Edits to a Helical Minibinder Against an *Oikopleura* E3 Ligase

The target is a RING-type E3 ubiquitin transferase from the small marine animal *Oikopleura dioica*, and the sequence used may cover only one domain of it. Enzymes of this class help attach ubiquitin to other proteins. The binder is a minibinder of 66 residues. The structures and rankings below are all computed, taken from a model's own judgement of the interface, and nothing was measured at the bench.

Target sequence: MPNIFDQLHKEGKQLFEAKKYHQARQSFSEALLLSPDDPSMFCCGKILCSMNQANMGQALSDAEEFVGLCPNDFNAHHYLGLVHMSLDNHEDALNALATANRLKLAQDKSYAEFPSEDDDVFV

The site on the target is built almost entirely from helices, with Asp88 as its one loop residue. Much of it is greasy: Phe16, Phe28, Met41, Leu48, Met51, Phe74, Leu82, Met85, Leu94 and Leu97 all belong to it. Polar and charged residues sit among these, including His9, Lys13, Asn75, His78, His90, Glu91, Asn101 and Lys104. A binder therefore meets both hydrophobic surface and groups that can pair with a charge or a hydrogen bond.

Starting binder sequence: SRERERERRRREKIRIAEQALENIREPKDIERFFAGLDDDDDDDDGDSPVSRPQQKLRRLLEELQQ

In silico complex, binder last:
Amino acid sequence: MPNIFDQLHKEGKQLFEAKKYHQARQSFSEALLLSPDDPSMFCCGKILCSMNQANMGQALSDAEEFVGLCPNDFNAHHYLGLVHMSLDNHEDALNALATANRLKLAQDKSYAEFPSEDDDVFV
Amino acid sequence: SRERERERRRREKIRIAEQALENIREPKDIERFFAGLDDDDDDDDGDSPVSRPQQKLRRLLEELQQ
């Protein structure tokens, strides 16, 4: 028995691969309403669906939702930056990408196989 | 001076754009897992909806370096 999030994710993927972006986005949106432990994949899926439909207003709203749900996930700010680039909003894009860059760098230092304790004091 | 401040802002934008273009390649696991479109690294410029904003970012970087 697949859990509901696995089912909605697979359904959304299959719809996305079939280029049925409206339906794929609905599947990802349903998953988010159920408060998944990791919303990032569903948020990314929504943004990708909106961008493929050239619905950039919806893509921007979806990217802002991603930032709201996952404010410390570099992917949220990264996708917000890409959506702004698609809209030629260069200042907003660079601001979002700068935030994404800082979060990615902080994440990479955490992944340097050090314990998650405070590395910021003497490293 | 105003000239030094303009140059500093220009270099900062260059640094941001350069690093963002490198980081785009790092999030490919999410796109690969989610979409199933990219089997390897040679599908990067295919039909991905992120290809066009990436190209716009590269063009912006080129303009800043002029």

The starting binder has a long first helix, an acidic loop and a shorter second helix, and both helices face the target. Each mutant below was compared with the working design, meaning the best binder found up to that point. Most mutants carried two replacements at once, so an outcome belongs to the pair unless another mutant separates them.

The first mutant combined E26L, on the first helix, with P49E, in the loop just before the second. Glu26 had formed a salt bridge with the target's Lys104, while Pro49 had rested against Leu48, Met51 and Asn52. The mutant far underperformed the working design in silico, which stayed unchanged. The model settled on no reliable arrangement, so no new contacts can be read. Leucine cannot form a salt bridge, and that loss may have contributed.

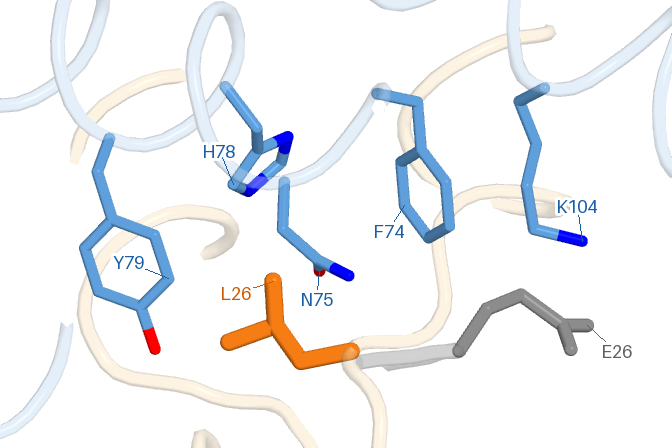
E26L, laid onto the earlier design's pose, with the old side chain in gray, the new one in orange and target residues Phe74, Asn75, His78, Tyr79 and Lys104 in blue. Dashes in these pictures mark polar contacts in a single prediction; the text goes by what most predictions agree on, which may be fewer bonds.

The next mutant paired N23L, in the middle of the first helix, with L60H, on the second. Asn23 had hydrogen-bonded to the target's Asn101, and Leu60 had lain against Met85 and His90. In silico it underperformed by a wide margin, and the working design was kept. Its predicted pose was too uncertain to give contacts. Both replacements plausibly mismatched their surroundings in polarity, since leucine's side chain cannot hydrogen-bond and histidine is more polar than leucine.

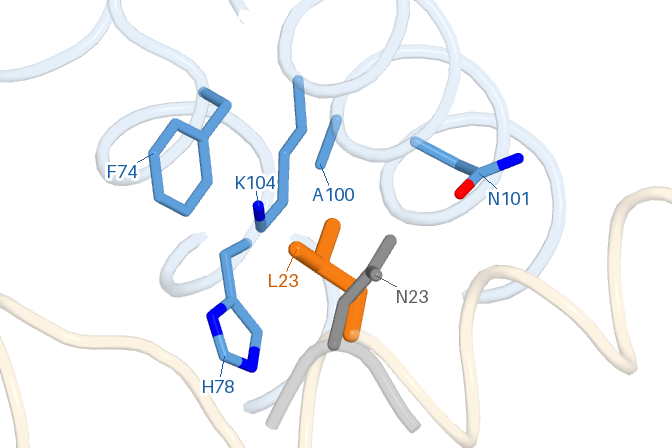
N23L, with target residues Phe74, His78, Ala100, Asn101 and Lys104.

Then came I16L, on the first helix, together with L60Y, on the second. Ile16 had packed against the target's Leu94, Leu97 and Ala98, and its backbone had hydrogen-bonded to Asn101. Leu60 had again been the neighbor of Met85 and His90. This mutant, too, ranked far below the working design, which remained in place. No trustworthy pose emerged. Leucine is as greasy as isoleucine, so hydrophobicity alone does not account for the result, and the contacts do not say which replacement mattered more.

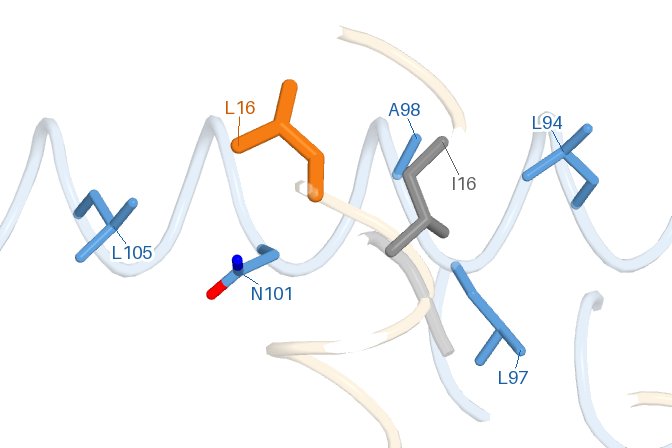
I16L, with target residues Leu94, Leu97, Ala98, Asn101 and Leu105.

Another mutant carried I30S, near the end of the first helix, and L57M, on the second helix. Ile30 had packed on the target's Cys44, and Leu57 had sat against Met85 and Leu97. The pair far underperformed in silico, so neither replacement was carried forward. The model offered no dependable view of the new contacts. Serine is small and polar, and probably covered less of the greasy surface than isoleucine had.

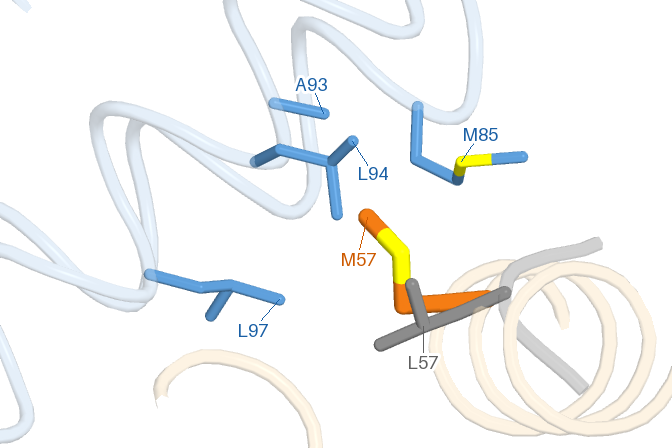
L57M, with target residues Met85, Ala93, Leu94 and Leu97.

F33M and K56R were made together. Phe33, late in the first helix, had packed on the target's His9 and Met41, with its backbone hydrogen-bonded to the target's Lys13. Lys56, on the second helix, had done three jobs: it lay against Met85, its side chain hydrogen-bonded to the backbone of Ser86, and it made a salt bridge with Asp88. The mutant fell far short of the working design in silico, and the latter was retained. Its pose could not be trusted. Arginine keeps the positive charge, so charge loss is not the explanation; methionine's lack of an aromatic ring may be part of it.

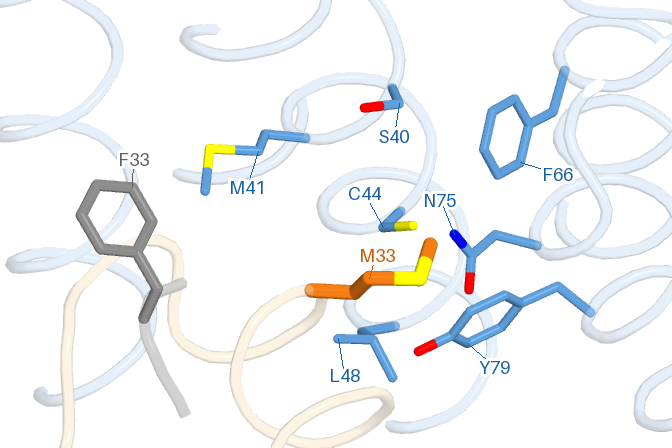
F33M, laid onto the earlier design's pose, with target residues Ser40, Met41, Cys44, Leu48, Phe66, Asn75 and Tyr79.

K13R, on the first helix, was joined with L37I, in the loop that follows that helix. The binder's Lys13 had packed on the target's Leu94, and Leu37 had made only marginal contact with Phe16. Though both replacements were conservative, the mutant far underperformed in silico and the working design stood. The prediction gave no clear pose. Charge was preserved at one position and hydrophobicity at the other, so the known contacts do not explain so large a drop.

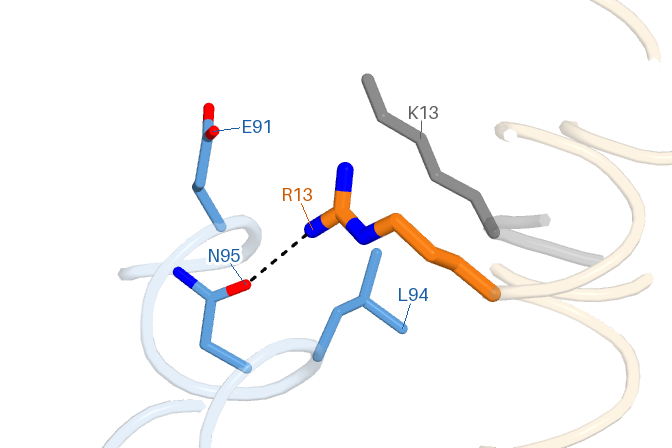
K13R, with target residues Glu91, Leu94 and Asn95.

The following mutant held F33Y, on the first helix, and D47N, in the loop. Phe33 still touched the target's His9 and Met41 and used its backbone to hydrogen-bond to the target's Lys13, while Asp47 had only a glancing contact with Asn52. Again the ranking was far below that of the working design, which did not change. No firm pose was predicted. Tyrosine keeps the aromatic ring and adds a hydroxyl, but nothing in the contacts shows whether that, the loss of charge at position 47 or the combination was at fault.

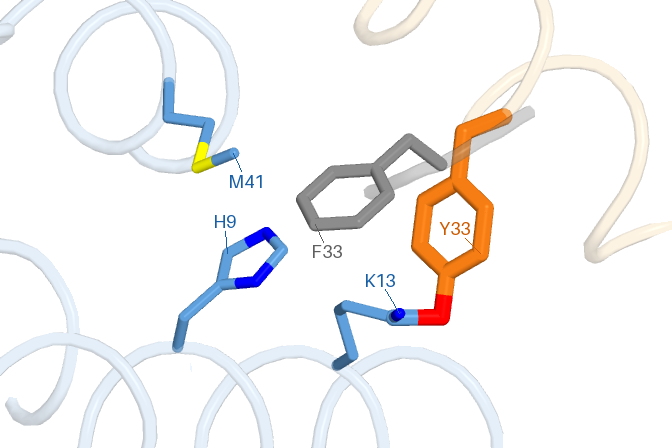
F33Y, with target residues His9, Lys13 and Met41.

A20L and F34W, both on the first helix, came next. Ala20 had nestled against the target's Leu97, and Phe34 had packed among Phe16, Phe28, Gly45 and Leu48. The mutant underperformed heavily in silico, leaving the working design as it was. The model could not place it with confidence. Both new side chains are larger than the ones they replaced, so crowding is a reasonable suspicion, though not one the prediction can confirm.

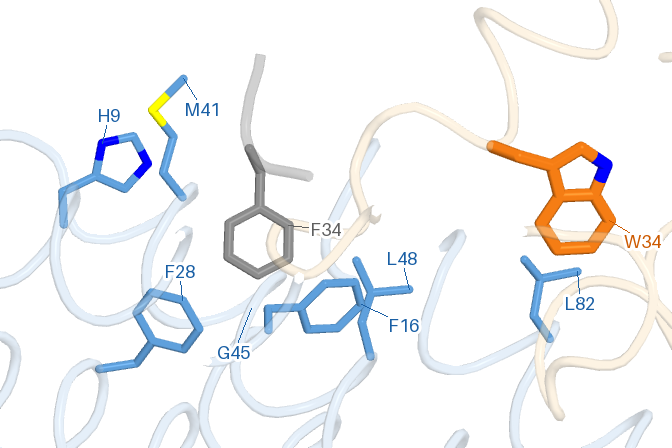
F34W, laid onto the earlier design's pose, with target residues His9, Phe16, Phe28, Met41, Gly45, Leu48 and Leu82.

Phe34 changed again in a mutant with F34R and L57V. The phenylalanine had the same neighbors as before, Phe16, Phe28, Gly45 and Leu48, and Leu57 on the second helix had been in contact with Met85 and Leu97. In silico the mutant trailed the working design by a large margin and was set aside. Its contacts were left unresolved. Arginine brings a positive charge to a mostly greasy part of the target, which is probably unfavorable there.

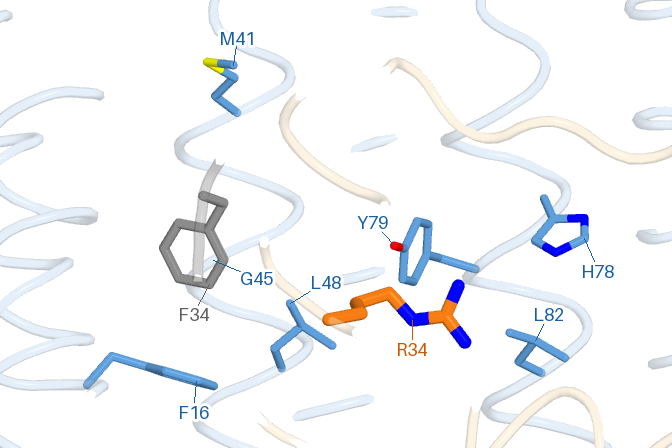
F34R, laid onto the earlier design's pose, with target residues Phe16, Met41, Gly45, Leu48, His78, Tyr79 and Leu82.

E31K, on the first helix, was combined with V50E, at the start of the second. Glu31 had only brushed the target's Tyr79, whereas Val50 had packed on Leu82. This mutant underperformed in silico, plainly but less severely than those above, and the working design was kept. Here the contacts could be read: neither new side chain held a steady one, and the neighboring Pro49 lost its packing on Met51 and Asn52. A charged glutamate is likely a poor substitute for valine beside a leucine.

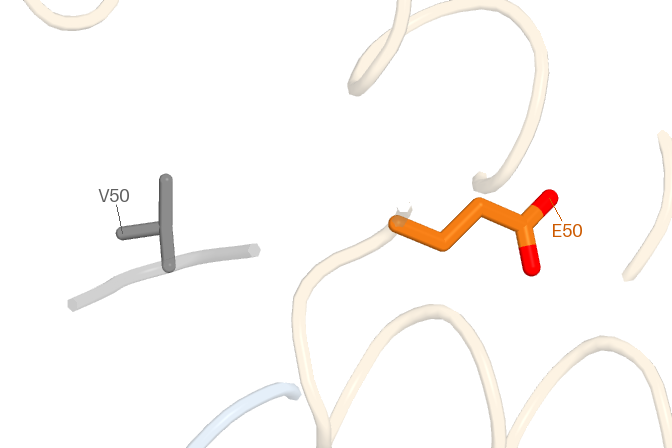
V50E, with the old binder laid onto the new pose; no target residue is close enough to be drawn.

P53M and L57F were both on the second helix. Pro53 had packed on the target's Leu82, and Leu57 on Met85 and Leu97. The mutant far underperformed in silico, so the working design carried on unaltered. The model reached no settled pose. All the side chains involved are hydrophobic, so polarity is not the issue; the greater bulk of phenylalanine compared with leucine may be.

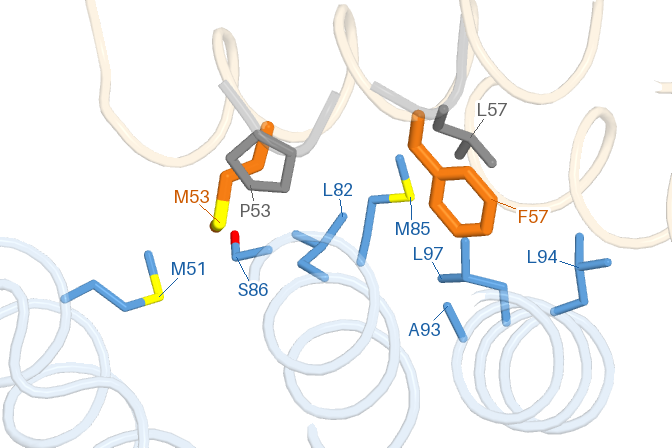
P53M and L57F, with target residues Met51, Leu82, Met85, Ser86, Ala93, Leu94 and Leu97.

L37M, in the loop, was made along with L60Q, on the second helix. Leu37 had little more than a passing contact with the target's Phe16, while Leu60 packed on Met85 and His90. Once more the mutant was ranked far lower in silico, and the working design remained. The new interface was too uncertain to describe. Glutamine is polar where leucine had offered a greasy surface to Met85, a plausible part of the cause.

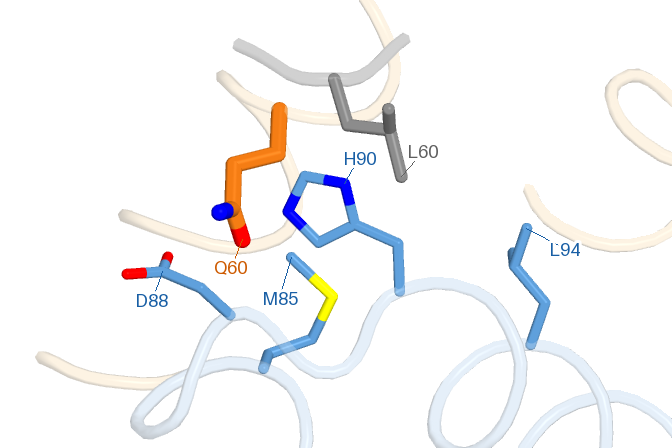
L60Q, laid onto the earlier design's pose, with target residues Met85, Asp88, His90 and Leu94.

In the next mutant, I24M lay on the first helix and D42P in the acidic loop. Ile24 had packed on the target's His78, and Asp42 had no steady contact with the target. This mutant outperformed the working design in silico and replaced it, so both replacements were carried forward. Met24 kept His78 and added Leu82, perhaps because its side chain is longer. Pro42 still touched nothing steadily. Elsewhere, Lys28 gained packing on Phe74, Ile30 on Met41, and Phe33 on the target's Lys13. The pair was not separated, so the gain cannot be assigned to Met24 alone.

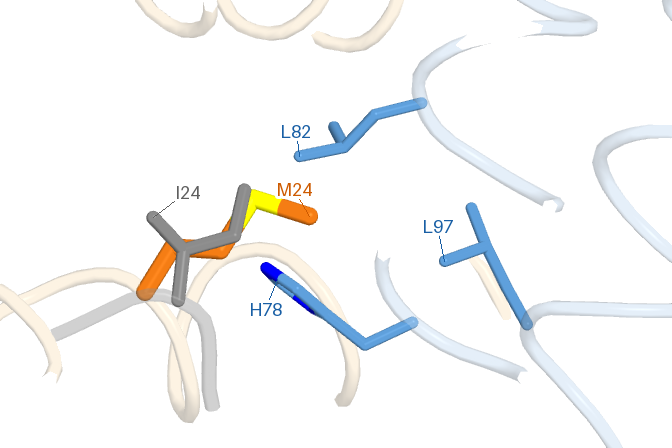
I24M, with target residues His78, Leu82 and Leu97.

On that new background came E12R and F33Y, both on the first helix. Glu12 had no steady contact, while Phe33 packed on the target's His9, Lys13 and Met41. The mutant outperformed the working design in silico and took its place, with both replacements retained. Tyr33 kept all three packing contacts, gained a hydrogen bond to His9, and had a backbone hydrogen bond to the target's Lys13. Arg12 remained without steady contact. Asn23 now packed on Phe74, and Glu26 both packed on and hydrogen-bonded to Asn75, although Lys28 lost Phe74 and Val50 lost Leu82. Tyrosine's hydroxyl plausibly helped by allowing the bond to His9. Yet F33Y had failed earlier beside D47N, in a different background, so its benefit appears to depend on context.

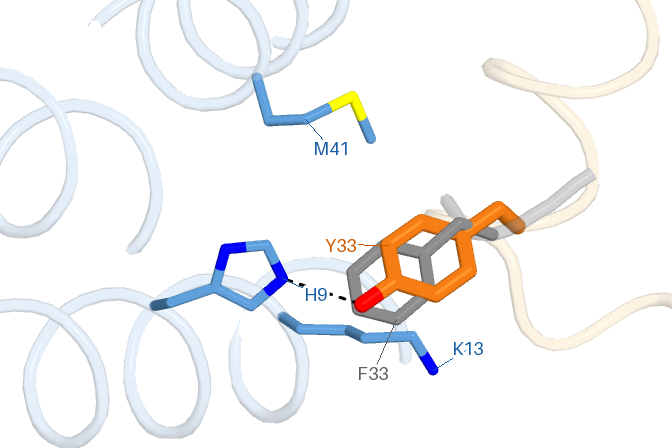
F33Y, with target residues His9, Lys13 and Met41.

I16V, on the first helix, and L57V, on the second, were then added to this working design. Ile16 packed on the target's Leu94, Leu97 and Ala98, with a backbone hydrogen bond to Asn101, and Leu57 packed on Met85 and Leu97. The mutant far underperformed in silico and was not kept. No confident contacts could be assigned. Valine is smaller than either residue it replaced, so lost hydrophobic coverage is a likely contributor.

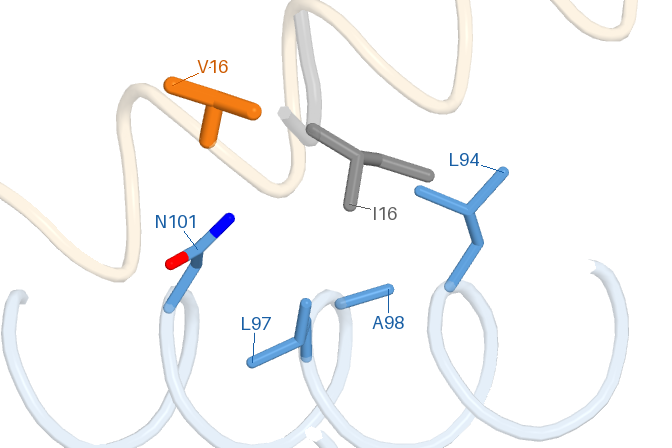
I16V, laid onto the earlier design's pose, with target residues Leu94, Leu97, Ala98 and Asn101.

E3L, near the start of the first helix, was paired with D44E, in the acidic loop. Neither Glu3 nor Asp44 had a steady contact with the target. In silico the mutant performed about as well as the working design, which was left as it was. The new side chains made no steady contact either, consistent with the negligible difference.

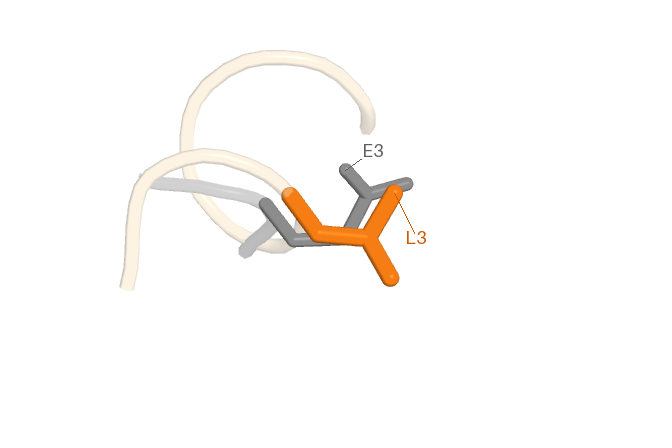
E3L; no target residue is close enough to be drawn.

Position 60 came up again in a mutant with A20D and L60H. Ala20, on the first helix, packed on the target's Leu97. Leu60, on the second, now packed on Leu94 as well as Met85 and His90. The result was a large underperformance in silico, and the working design was unaffected. The model gave no pose that could be relied on. Aspartate sets a negative charge near a leucine, which probably suits that spot badly.

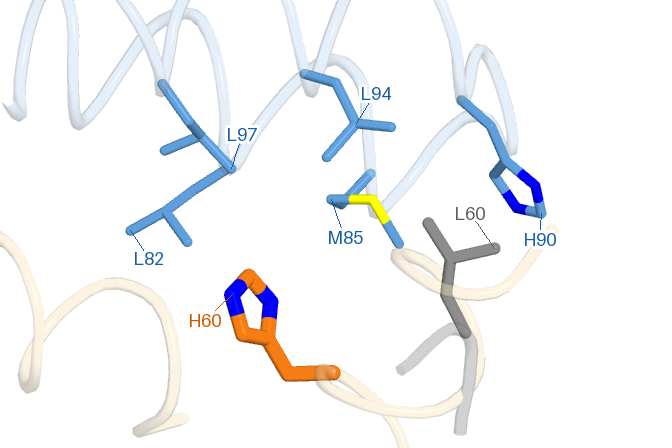
L60H, laid onto the earlier design's pose, with target residues Leu82, Met85, His90, Leu94 and Leu97.

R4S and D29A, both on the first helix, were made together. Arg4 and Asp29 had no steady target contacts. The mutant was on a par with the working design in silico and was not carried forward. Ser4 and Ala29 made no steady contacts of their own, so the lack of a clear effect fits their place outside the interface.

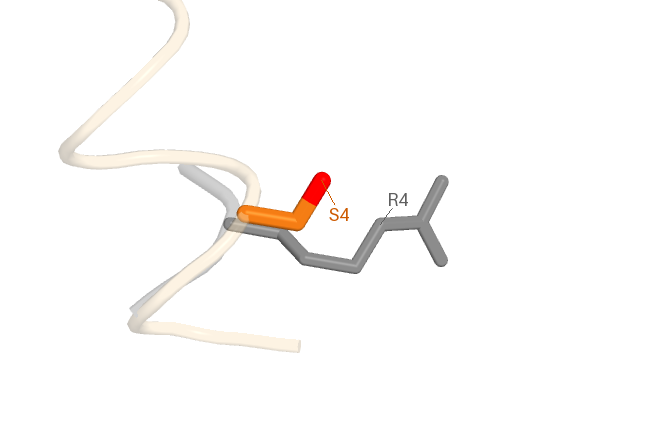
R4S; no target residue is close enough to be drawn.

The best design overall was therefore the one carrying I24M, D42P, E12R and F33Y. It is predicted to be far better than the starting binder, with a confidently modelled interface.

Final binder sequence: SRERERERRRRRKIRIAEQALENMREPKDIERYFAGLDDDDPDDDGDSPVSRPQQKLRRLLEELQQ

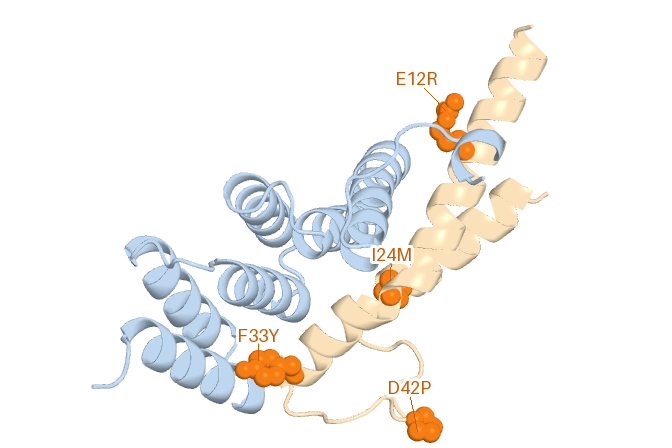
The whole final complex, with the target in pale blue, the binder in pale orange and the side chains that differ from the start as orange spheres.

Taken together, the predictions favor a binder that keeps a greasy face on both helices. On the first, Ile16 covers Leu94, Leu97 and Ala98, and Phe34 fills the area around Phe16, Phe28 and Leu48. Mutants with leucine or valine at 16, or tryptophan or arginine at 34, all fell far behind, although each had a partner replacement. Position 20 seems to want something small and uncharged beside Leu97, with the same caution. Position 24 favors a hydrophobic side chain, and methionine there reaches both His78 and Leu82. Position 33 favors an aromatic one, with tyrosine the better choice only in the later background.

On the second helix, Leu57 and Leu60 were the most often replaced, and no substitute held up. Methionine, valine and phenylalanine failed at 57, and histidine, tyrosine and glutamine at 60, always in pairs. Leucine is the safest choice at both.

Polar partners matter too. Asn23 meets Asn101, Glu26 meets Lys104 and Asn75, and Lys56 meets Asp88 and the backbone of Ser86. The predictions favor keeping these residues, though none was tested alone. What to avoid, on this evidence, is charge against the greasy surface and changes in size where the packing is already close. Positions away from the target, such as 3, 4, 29 and 44, appear tolerant of the replacements tried, and offer little to gain by direct contact.